Antibody Fv design against the transcriptional regulator YafY

A methionine on a strand of YafY, a DNA-binding transcriptional regulator from Paenibacillaceae, is met by all three heavy-chain binding loops of the starting antibody Fv. The heavy chain also covers nearby hydrophobic residues, while the light chain faces a more polar surface.

Target sequence, possibly a single domain: MFKELKRYAGRQVHIIYWDRKGAMTQRRIRIQTVDDMLLRAYCCERKAPRVFAVNRVLAVFPANEEAVSSRK

Starting Fv: VH: QVQLQQSGAELAKPGASVNLSCKASGYTNTFYLAHWVKQRPGQGLEWIGYIYVGRGRISYNQQFKDKATLTADKSSSTAYMQLSRLTYEDSSVYYCARLEFSPRTGRLGMHVWGTGTTVTVSS VL: DVLMTQIPLSLPVSLGDQASISCRSSQNLLSSNGNTYLEWYLQKPGQSPKLLIYKVSNRASGVPDRFSGSGSGTDFTLKISRVEAEDLGVYYCFQSSYYQQTFGSGTKLEIK

In silico complex, binder last:
């Protein structure tokens, strides 16, 4: 998971995130920095910085964003 | 377009185990939960648990944690449930259901269901 | 454990009536991302359950707009504005905001 998240640094993605209450959630984020334990991101839904535990990220996939794709 | 194909009816003796399968066919997104649900004749729905097929993450209803074992094979798009130490109380229809995550709609509910597998425990 | 209480257990109606089904949880269903994972299912006689509503108020694909969901926190409602024969069956609410996920006991919608 860390390597997958690192490939999307600076991009908008969706993540499947398993929260501490046990909910499987989908979140739209812009990845800022990633290390082995922590994902620091901007949460697009809450419009605020958020920190996620990497071991609770179950999947990452590209956000559907035309403007972002033009810079790949 | 996604269909869930459940394995055929099971007839088993008390104390035995059975293995149920749930194969997804058709185009599917790669991010989903496979849920299992029990329904006794004339009764309501009981949630057994789910497996996140991509990473094998599992959650169980506490009442089923010693009864059911969930596994999955990503390459065949098949989820499995083993029911162990069967009793007459395990005689039920067992449904599988898929919950998907979509880029456009986010997390869905259990929007695709199998037709169920009947398990009959009889001496 | 999160208990899901449905009221009524049986709801006799005439075709064309409005129907209202209540679901109450013993705990707040608001998740950390601001979503509430409260769903409604219909099981018609002899059929598998079918998703009607997810995240409180979103209709699943192919669900008629006479179905609407509402509520927040612990109190939720499913409404059918004009009951049709195809709407008959047992309705279940379901919460998935916690590790232990829970169906309500069901509400049977039936003809008077």
């Amino acid at each position: 998971m860390f390597k997958e998240l690192k490939r999307y640094a600076g991009r908008q993605v969706h993540i499947i995130y398993w929260d501490r209450k046990g909910a499987m959630t989908q979140r739209r984020i812009r990845i800022q920095t990633v290390d082995d334990m922590l994902l620091r991101a901007y949460c697009c839904e809450r419009k605020a910085p958020r920190v996620f535990a990497v071991n609770r990220v179950l999947a990452v996939f590209p956000a559907n964003e035309e403007a972002v794709s033009s810079r790949k | 377009q996604v269909q869930l194909q459940q394995s055929g009816a099971e007839l088993a003796k008390p104390g035995a185990s059975v293995n149920l399968s749930c194969k997804a066919s058709g185009y599917t997104n790669t991010f989903y939960l496979a849920h299992w649900v029990k329904q006794r004749p004339g009764q309501g729905l009981e949630w057994i648990g789910y497996i996140y097929v991509g990473r094998g993450r599992i959650s169980y209803n506490q009442q089923f944690k010693d009864k059911a074992t969930l596994t999955a094979d990503k390459s065949s798009s098949t989820a499995y449930m083993q029911l162990s130490r069967l009793t007459y109380e395990d005689s039920s229809v067992y449904y599988c259901a898929r919950l998907e995550f979509s880029p456009r709609t986010g997390r869905l509910g259990m929007h695709v269901w199998g037709t169920g597998t009947t398990v009959t425990v009889s001496s | 454990d999160v208990l899901m209480t449905q009221i009524p257990l049986s709801l006799p109606v005439s075709l064309g009536d409005q129907a209202s089904i209540s679901c109450r949880s013993s705990q707040n269903l608001l998740s950390s991302n601001g979503n509430t994972y409260l769903e409604w299912y219909l099981q018609k006689p002899g059929q598998s359950p079918k998703l009607l509503i997810y995240k409180v108020s979103n209709r699943a694909s192919g669900v008629p707009d006479r179905f609407s969901g509402s509520g927040s926190g612990t109190d939720f409602t499913l409404k059918i504005s004009r009951v049709e024969a195809e709407d008959l069956g047992v309705y279940y609410c379901f919460q998935s905001s916690y590790y232990q996920q829970t169906f309500g006991s069901g509400t049977k919608l039936e003809i008077k």

All structures and binding outcomes here are computed predictions, not measurements. Numbering is sequential along each chain. Antibody residues are labelled heavy or light, and unlabelled residues belong to the target. Each candidate is made from, and compared with, the template, meaning the best design so far.

The first candidate combines heavy F101S + heavy R107Y + light Y99F. In CDR-H3, heavy Phe101 rests against Ile16, Met24 and Gln26, and heavy Arg107 hydrogen-bonds to the Met24 backbone. In CDR-L3, light Tyr99 contacts Trp18 and Gly22 and shares a backbone hydrogen bond with Lys21. Predicted affinity decreases sharply, and the complex cannot be modelled reliably. Lost packing around Met24 is a plausible cause, though the changes are not separated.

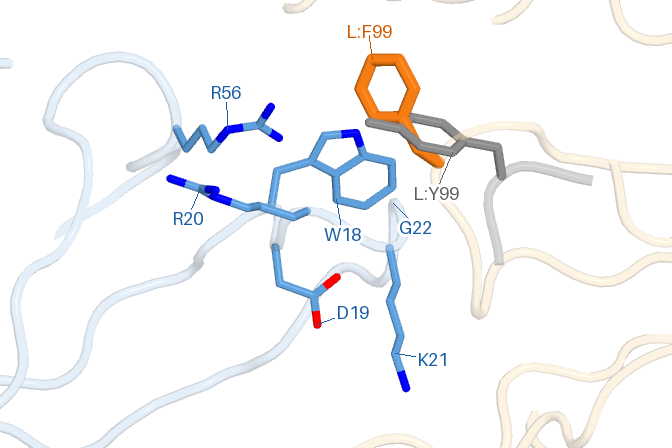
Light Y99F near Trp18, Lys21 and Gly22, with the old side chain gray, the new one orange and target residues blue. These views use one predicted model apiece and draw its polar contacts as dashes; a bond that most other predictions lack is treated as absent in the text.

Heavy R104H alters a CDR-H3 residue with no lasting target contact. The change is predicted to be harmless but brings no gain, so the template stays. Histidine also makes no stable contact, which probably explains the tolerance.

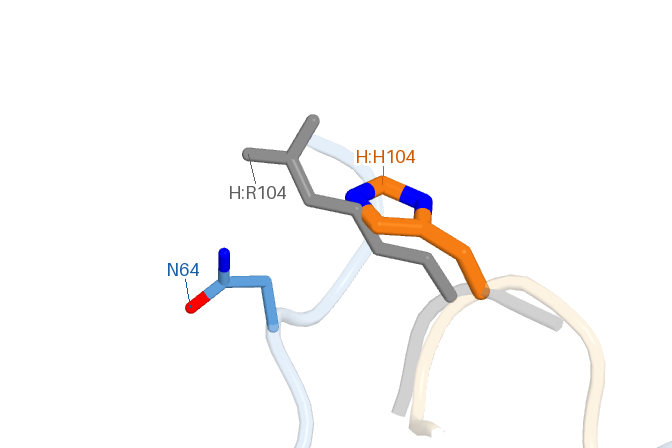
Heavy R104H, shown with Asn64.

Light S31Y replaces a CDR-L1 serine that hydrogen-bonds to Asp19. It is predicted to impair binding. Tyrosine keeps that bond and lies against Asp19, Gly22 and Thr25, but light Ser32 loses its bonds to Asp19 and Arg27, and heavy Arg57 leaves Met24. The ring seems to gain contact at its neighbor's expense.

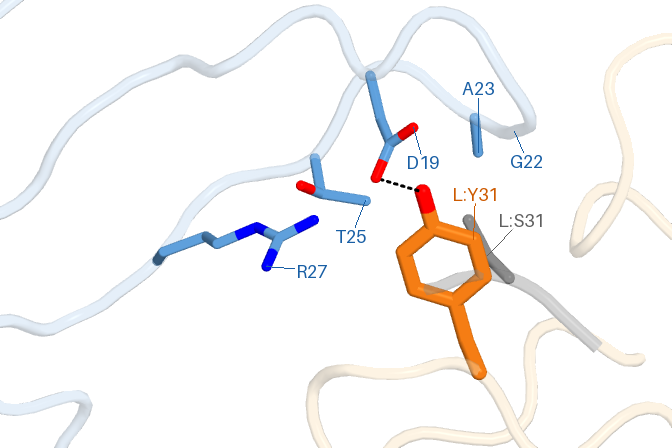
Light S31Y with Asp19, Gly22, Thr25 and Arg27.

Light S32F changes that neighbor, which hydrogen-bonds to Asp19 and Arg27 and makes a backbone bond to Arg46. Predicted affinity decreases greatly, leaving no dependable binding geometry. Phenylalanine has no hydroxyl and is probably too bulky for this charged site.

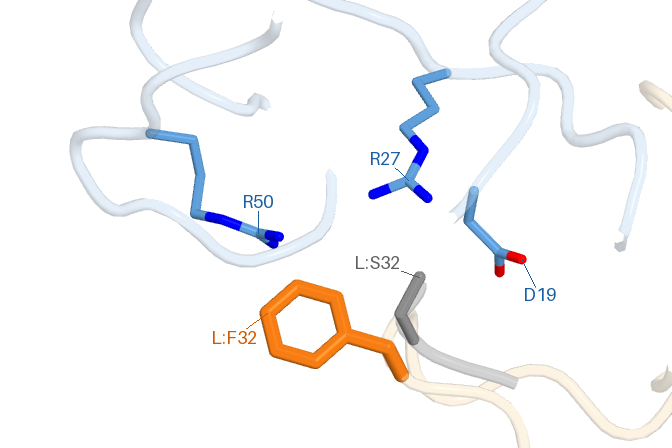
Light S32F laid onto the template's pose, with Asp19, Arg27 and Arg50.

In heavy F101M + heavy P103A + light S97G, the original phenylalanine contacts Ile16, Met24 and Gln26, the proline sits against Phe61, and the CDR-L3 serine grazes Lys21 and Ala23. The combination is predicted to be very harmful, and the placement of the Fv becomes uncertain. Removing two rings and adding a glycine may cost both packing and loop rigidity.

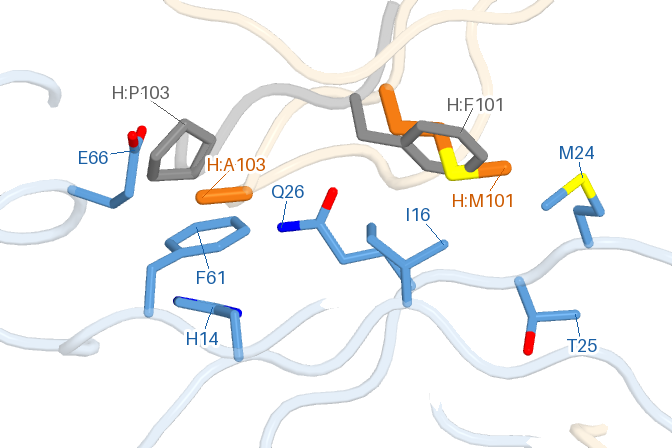
Heavy F101M + heavy P103A with Ile16, Met24, Gln26 and Phe61.

Heavy R57I replaces a CDR-H2 arginine lying against Trp18, Met24 and Leu58. Predicted affinity increases, and this candidate becomes the template. Isoleucine touches the same residues and probably suits this hydrophobic patch better because it covers them without bringing a charge.

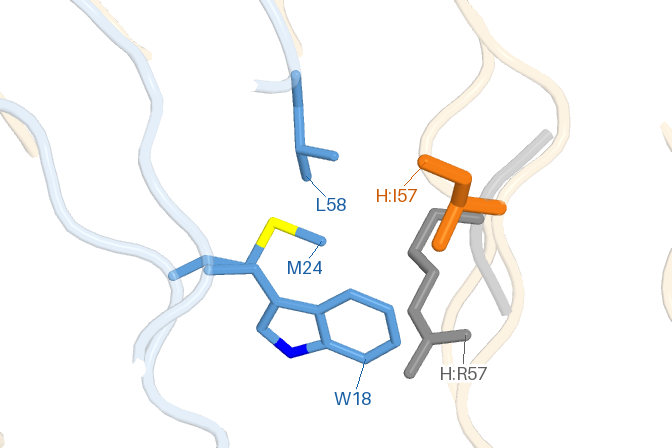
Heavy R57I with Trp18, Met24 and Leu58.

Light S96A + light Q101N alters a CDR-L3 serine that only brushes Ala23 and a glutamine with no persistent contact. The pair is predicted to improve binding and is carried forward. Neither new residue engages the target more closely, so the contacts do not explain the gain.

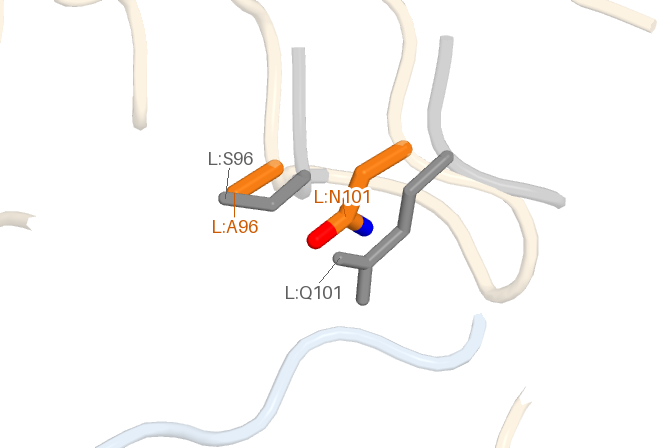
Light S96A + light Q101N, with no target residue near enough to draw.

Light Y99W enlarges the ring that now contacts Trp18, Lys21 and Gly22. Predicted affinity decreases. Tryptophan keeps these contacts and the backbone bond to Lys21, leaving the cause unclear, though its extra bulk may fit less comfortably.

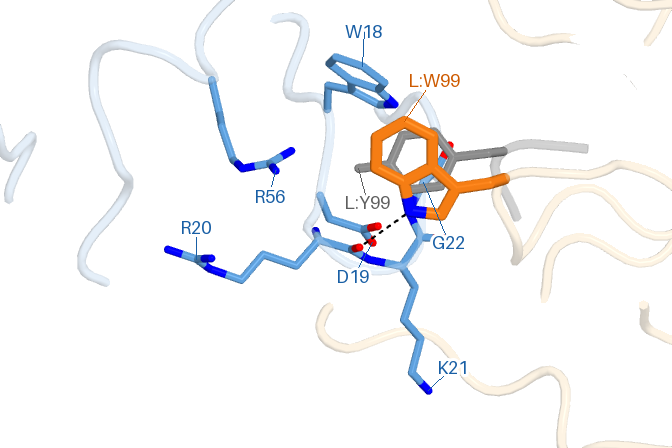
Light Y99W with Trp18, Lys21 and Gly22.

Heavy P103N + heavy G106A + light Y98D replaces the proline on Phe61, a glycine that skims Gln26 and a tyrosine against Lys21. This is predicted to impair binding severely, and no trustworthy complex emerges. Proline and glycine both shape the backbone, so CDR-H3 may be distorted, although the lost tyrosine could also matter.

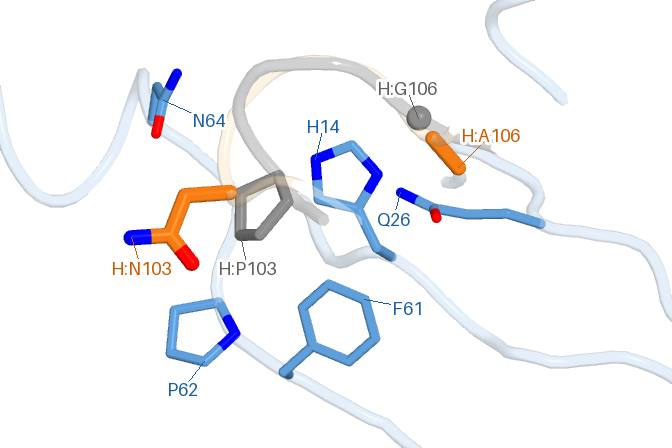
Heavy P103N + heavy G106A laid onto the template's pose, with His14, Gln26 and Phe61.

Light N33S + light N35F + light Y99A spans CDR-L1 and CDR-L3. In the template, light Asn33 touches Arg27, light Asn35 has no regular partner, and light Tyr99 meets Trp18, Lys21 and Gly22. The set is predicted to be helpful and enters the template. The serine contacts Thr25 and Arg27, the phenylalanine reaches Glu45, and the alanine retains only Gly22. New hydrogen bonds involving backbone atoms link heavy Arg107 and light Tyr37 to Gln26, and light Ser32 to Arg27, while those to Lys21 disappear. The Fv may settle closer to the Gln26 strand, but no single change can be credited.

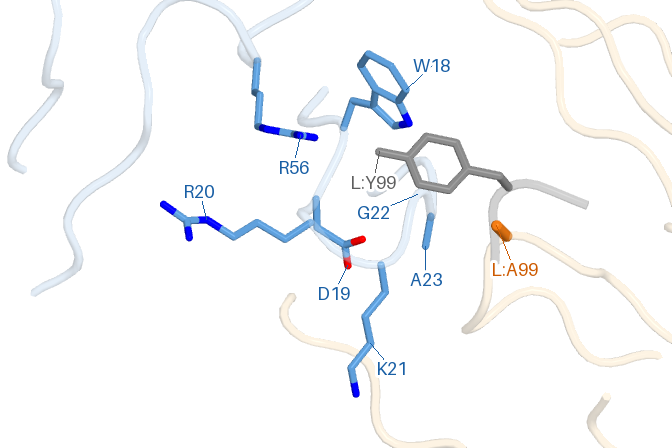
Light Y99A with Trp18, Lys21 and Gly22.

Heavy F31N + heavy S102Q + light S32R changes a CDR-H1 ring on Ile16, Ala59 and Phe61, a serine with a backbone bond to Gln26, and the serine bridging Asp19 and Arg27. Predicted affinity decreases. The glutamine preserves the backbone bond, but the asparagine loses Ala59, and the arginine gives up Asp19 and Arg27 while sitting close to Arg50. Lost hydrogen bonds and charge repulsion probably contribute.

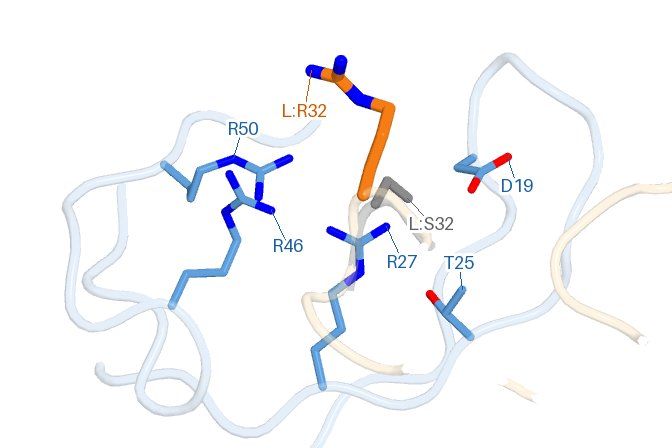
Light S32R with Asp19, Arg27, Arg46 and Arg50.

Next is heavy P103T + light Y37T + light Y98F. Heavy Pro103 contacts Phe61 and now has a backbone bond to His14, light Tyr37 in CDR-L1 touches Thr25 and bonds to the Gln26 backbone, and light Tyr98 meets Lys21. A large decrease in predicted affinity follows. Heavy Thr103 keeps only Phe61, light Thr37 disengages, and light Phe98 merely grazes Ala23. Heavy-chain contacts with Ile16, Met24 and Gln26 also thin out, suggesting a general loosening.

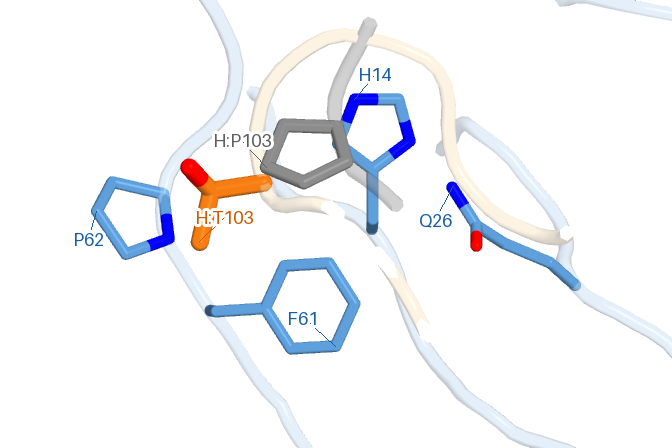
Heavy P103T with His14, Gln26 and Phe61.

Heavy R55H + light Y37F replaces a CDR-H2 arginine on Leu58 and removes the hydroxyl from the tyrosine bonded to Gln26. The pair is predicted to be strongly harmful. The Fv shifts: the histidine bonds to the backbone of target Asn55, light Phe37 hardly reaches the target, and heavy Phe31 leaves its hydrophobic patch. New contacts elsewhere apparently fail to compensate. Both candidates lacking light Tyr37 fare badly, suggesting that its hydroxyl matters, though neither isolates it.

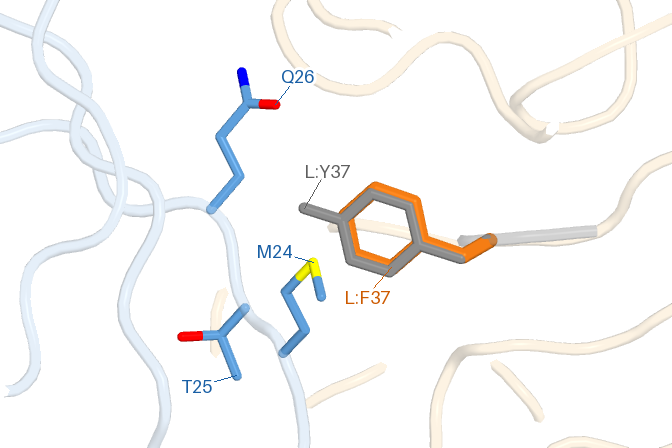
Light Y37F with Met24, Thr25 and Gln26, the old binder laid onto the new pose.

Heavy F31W enlarges the ring on Ile16, Ala59 and Phe61. Predicted affinity is essentially unchanged, and the template is retained. Tryptophan covers the same residues, and heavy Tyr52 gains contact with Ile16. Either aromatic side chain appears adequate here.

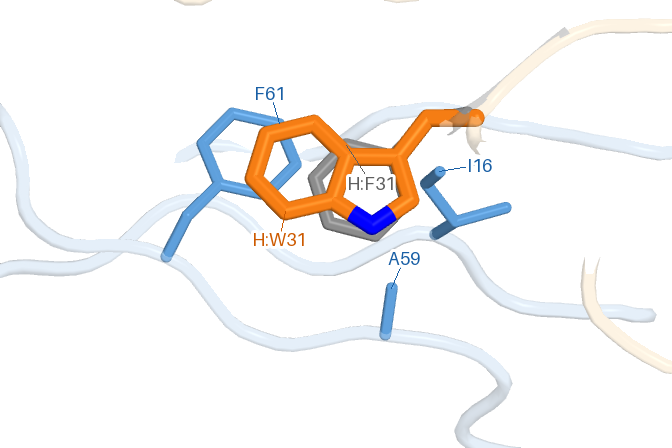
Heavy F31W with Ile16, Ala59 and Phe61.

Heavy Y50K + heavy S102L + light F35L alters a CDR-H2 tyrosine on Met24, the serine bonded to Gln26 and the phenylalanine on Glu45. It is predicted to impair binding greatly. Neither new heavy residue holds a contact, light Leu35 only brushes Gln26, and heavy Phe101 and heavy Arg107 lose their hold on Met24. Disruption around this methionine is a likely contributor.

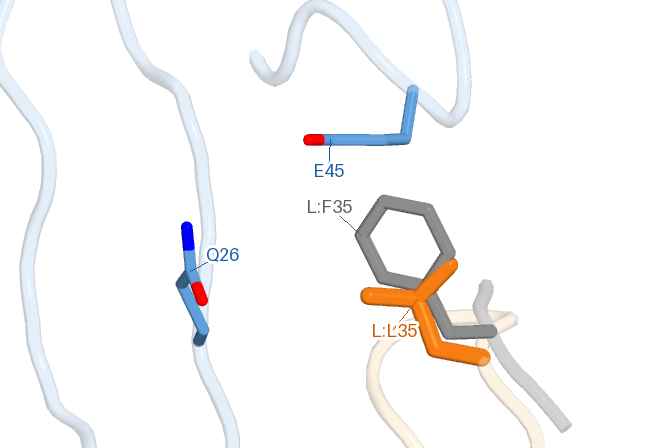
Light F35L with Gln26 and Glu45.

The best design overall carries heavy R57I + light N33S + light N35F + light S96A + light Y99A + light Q101N. Its predicted binding is far better than that of the starting Fv, and its interface is modelled with confidence.

Final Fv: VH: QVQLQQSGAELAKPGASVNLSCKASGYTNTFYLAHWVKQRPGQGLEWIGYIYVGRGIISYNQQFKDKATLTADKSSSTAYMQLSRLTYEDSSVYYCARLEFSPRTGRLGMHVWGTGTTVTVSS VL: DVLMTQIPLSLPVSLGDQASISCRSSQNLLSSSGFTYLEWYLQKPGQSPKLLIYKVSNRASGVPDRFSGSGSGTDFTLKISRVEAEDLGVYYCFQASYAQNTFGSGTKLEIK

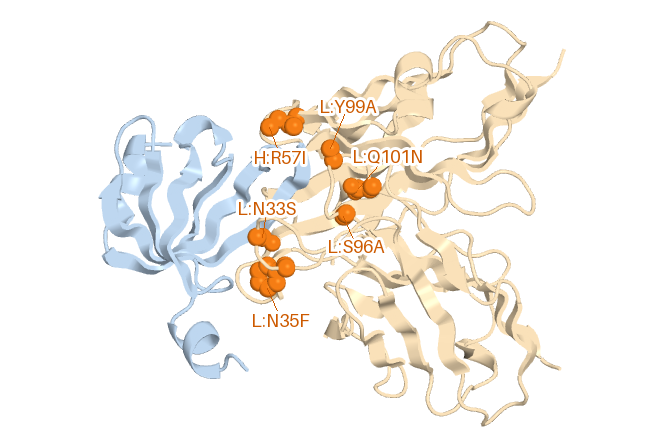
The final complex, with the target pale blue, the binder pale orange and side chains that differ from the start as orange spheres.

The predictions favor hydrophobic cover around Met24, supplied by heavy Leu33, heavy Tyr50, heavy Phe101 and isoleucine rather than arginine at heavy 57. Beside Phe61, they favor an aromatic ring at heavy 31 and probably proline at heavy 103. On the polar side, they favor a small hydrogen-bonding residue, serine, at light 32 between Asp19 and Arg27, along with bonds to Gln26 from light Tyr37 and the CDR-H3 backbone. Small residues at light 33, 96 and 99, phenylalanine at light 35 and asparagine at light 101 are supported only in combination. Single changes argue against bulky rings at light 31 and 32 and tryptophan at light 99. Combined changes suggest also avoiding positive charge near Arg50 or at heavy 50, and the loss of heavy Phe101 or the light Tyr37 hydroxyl.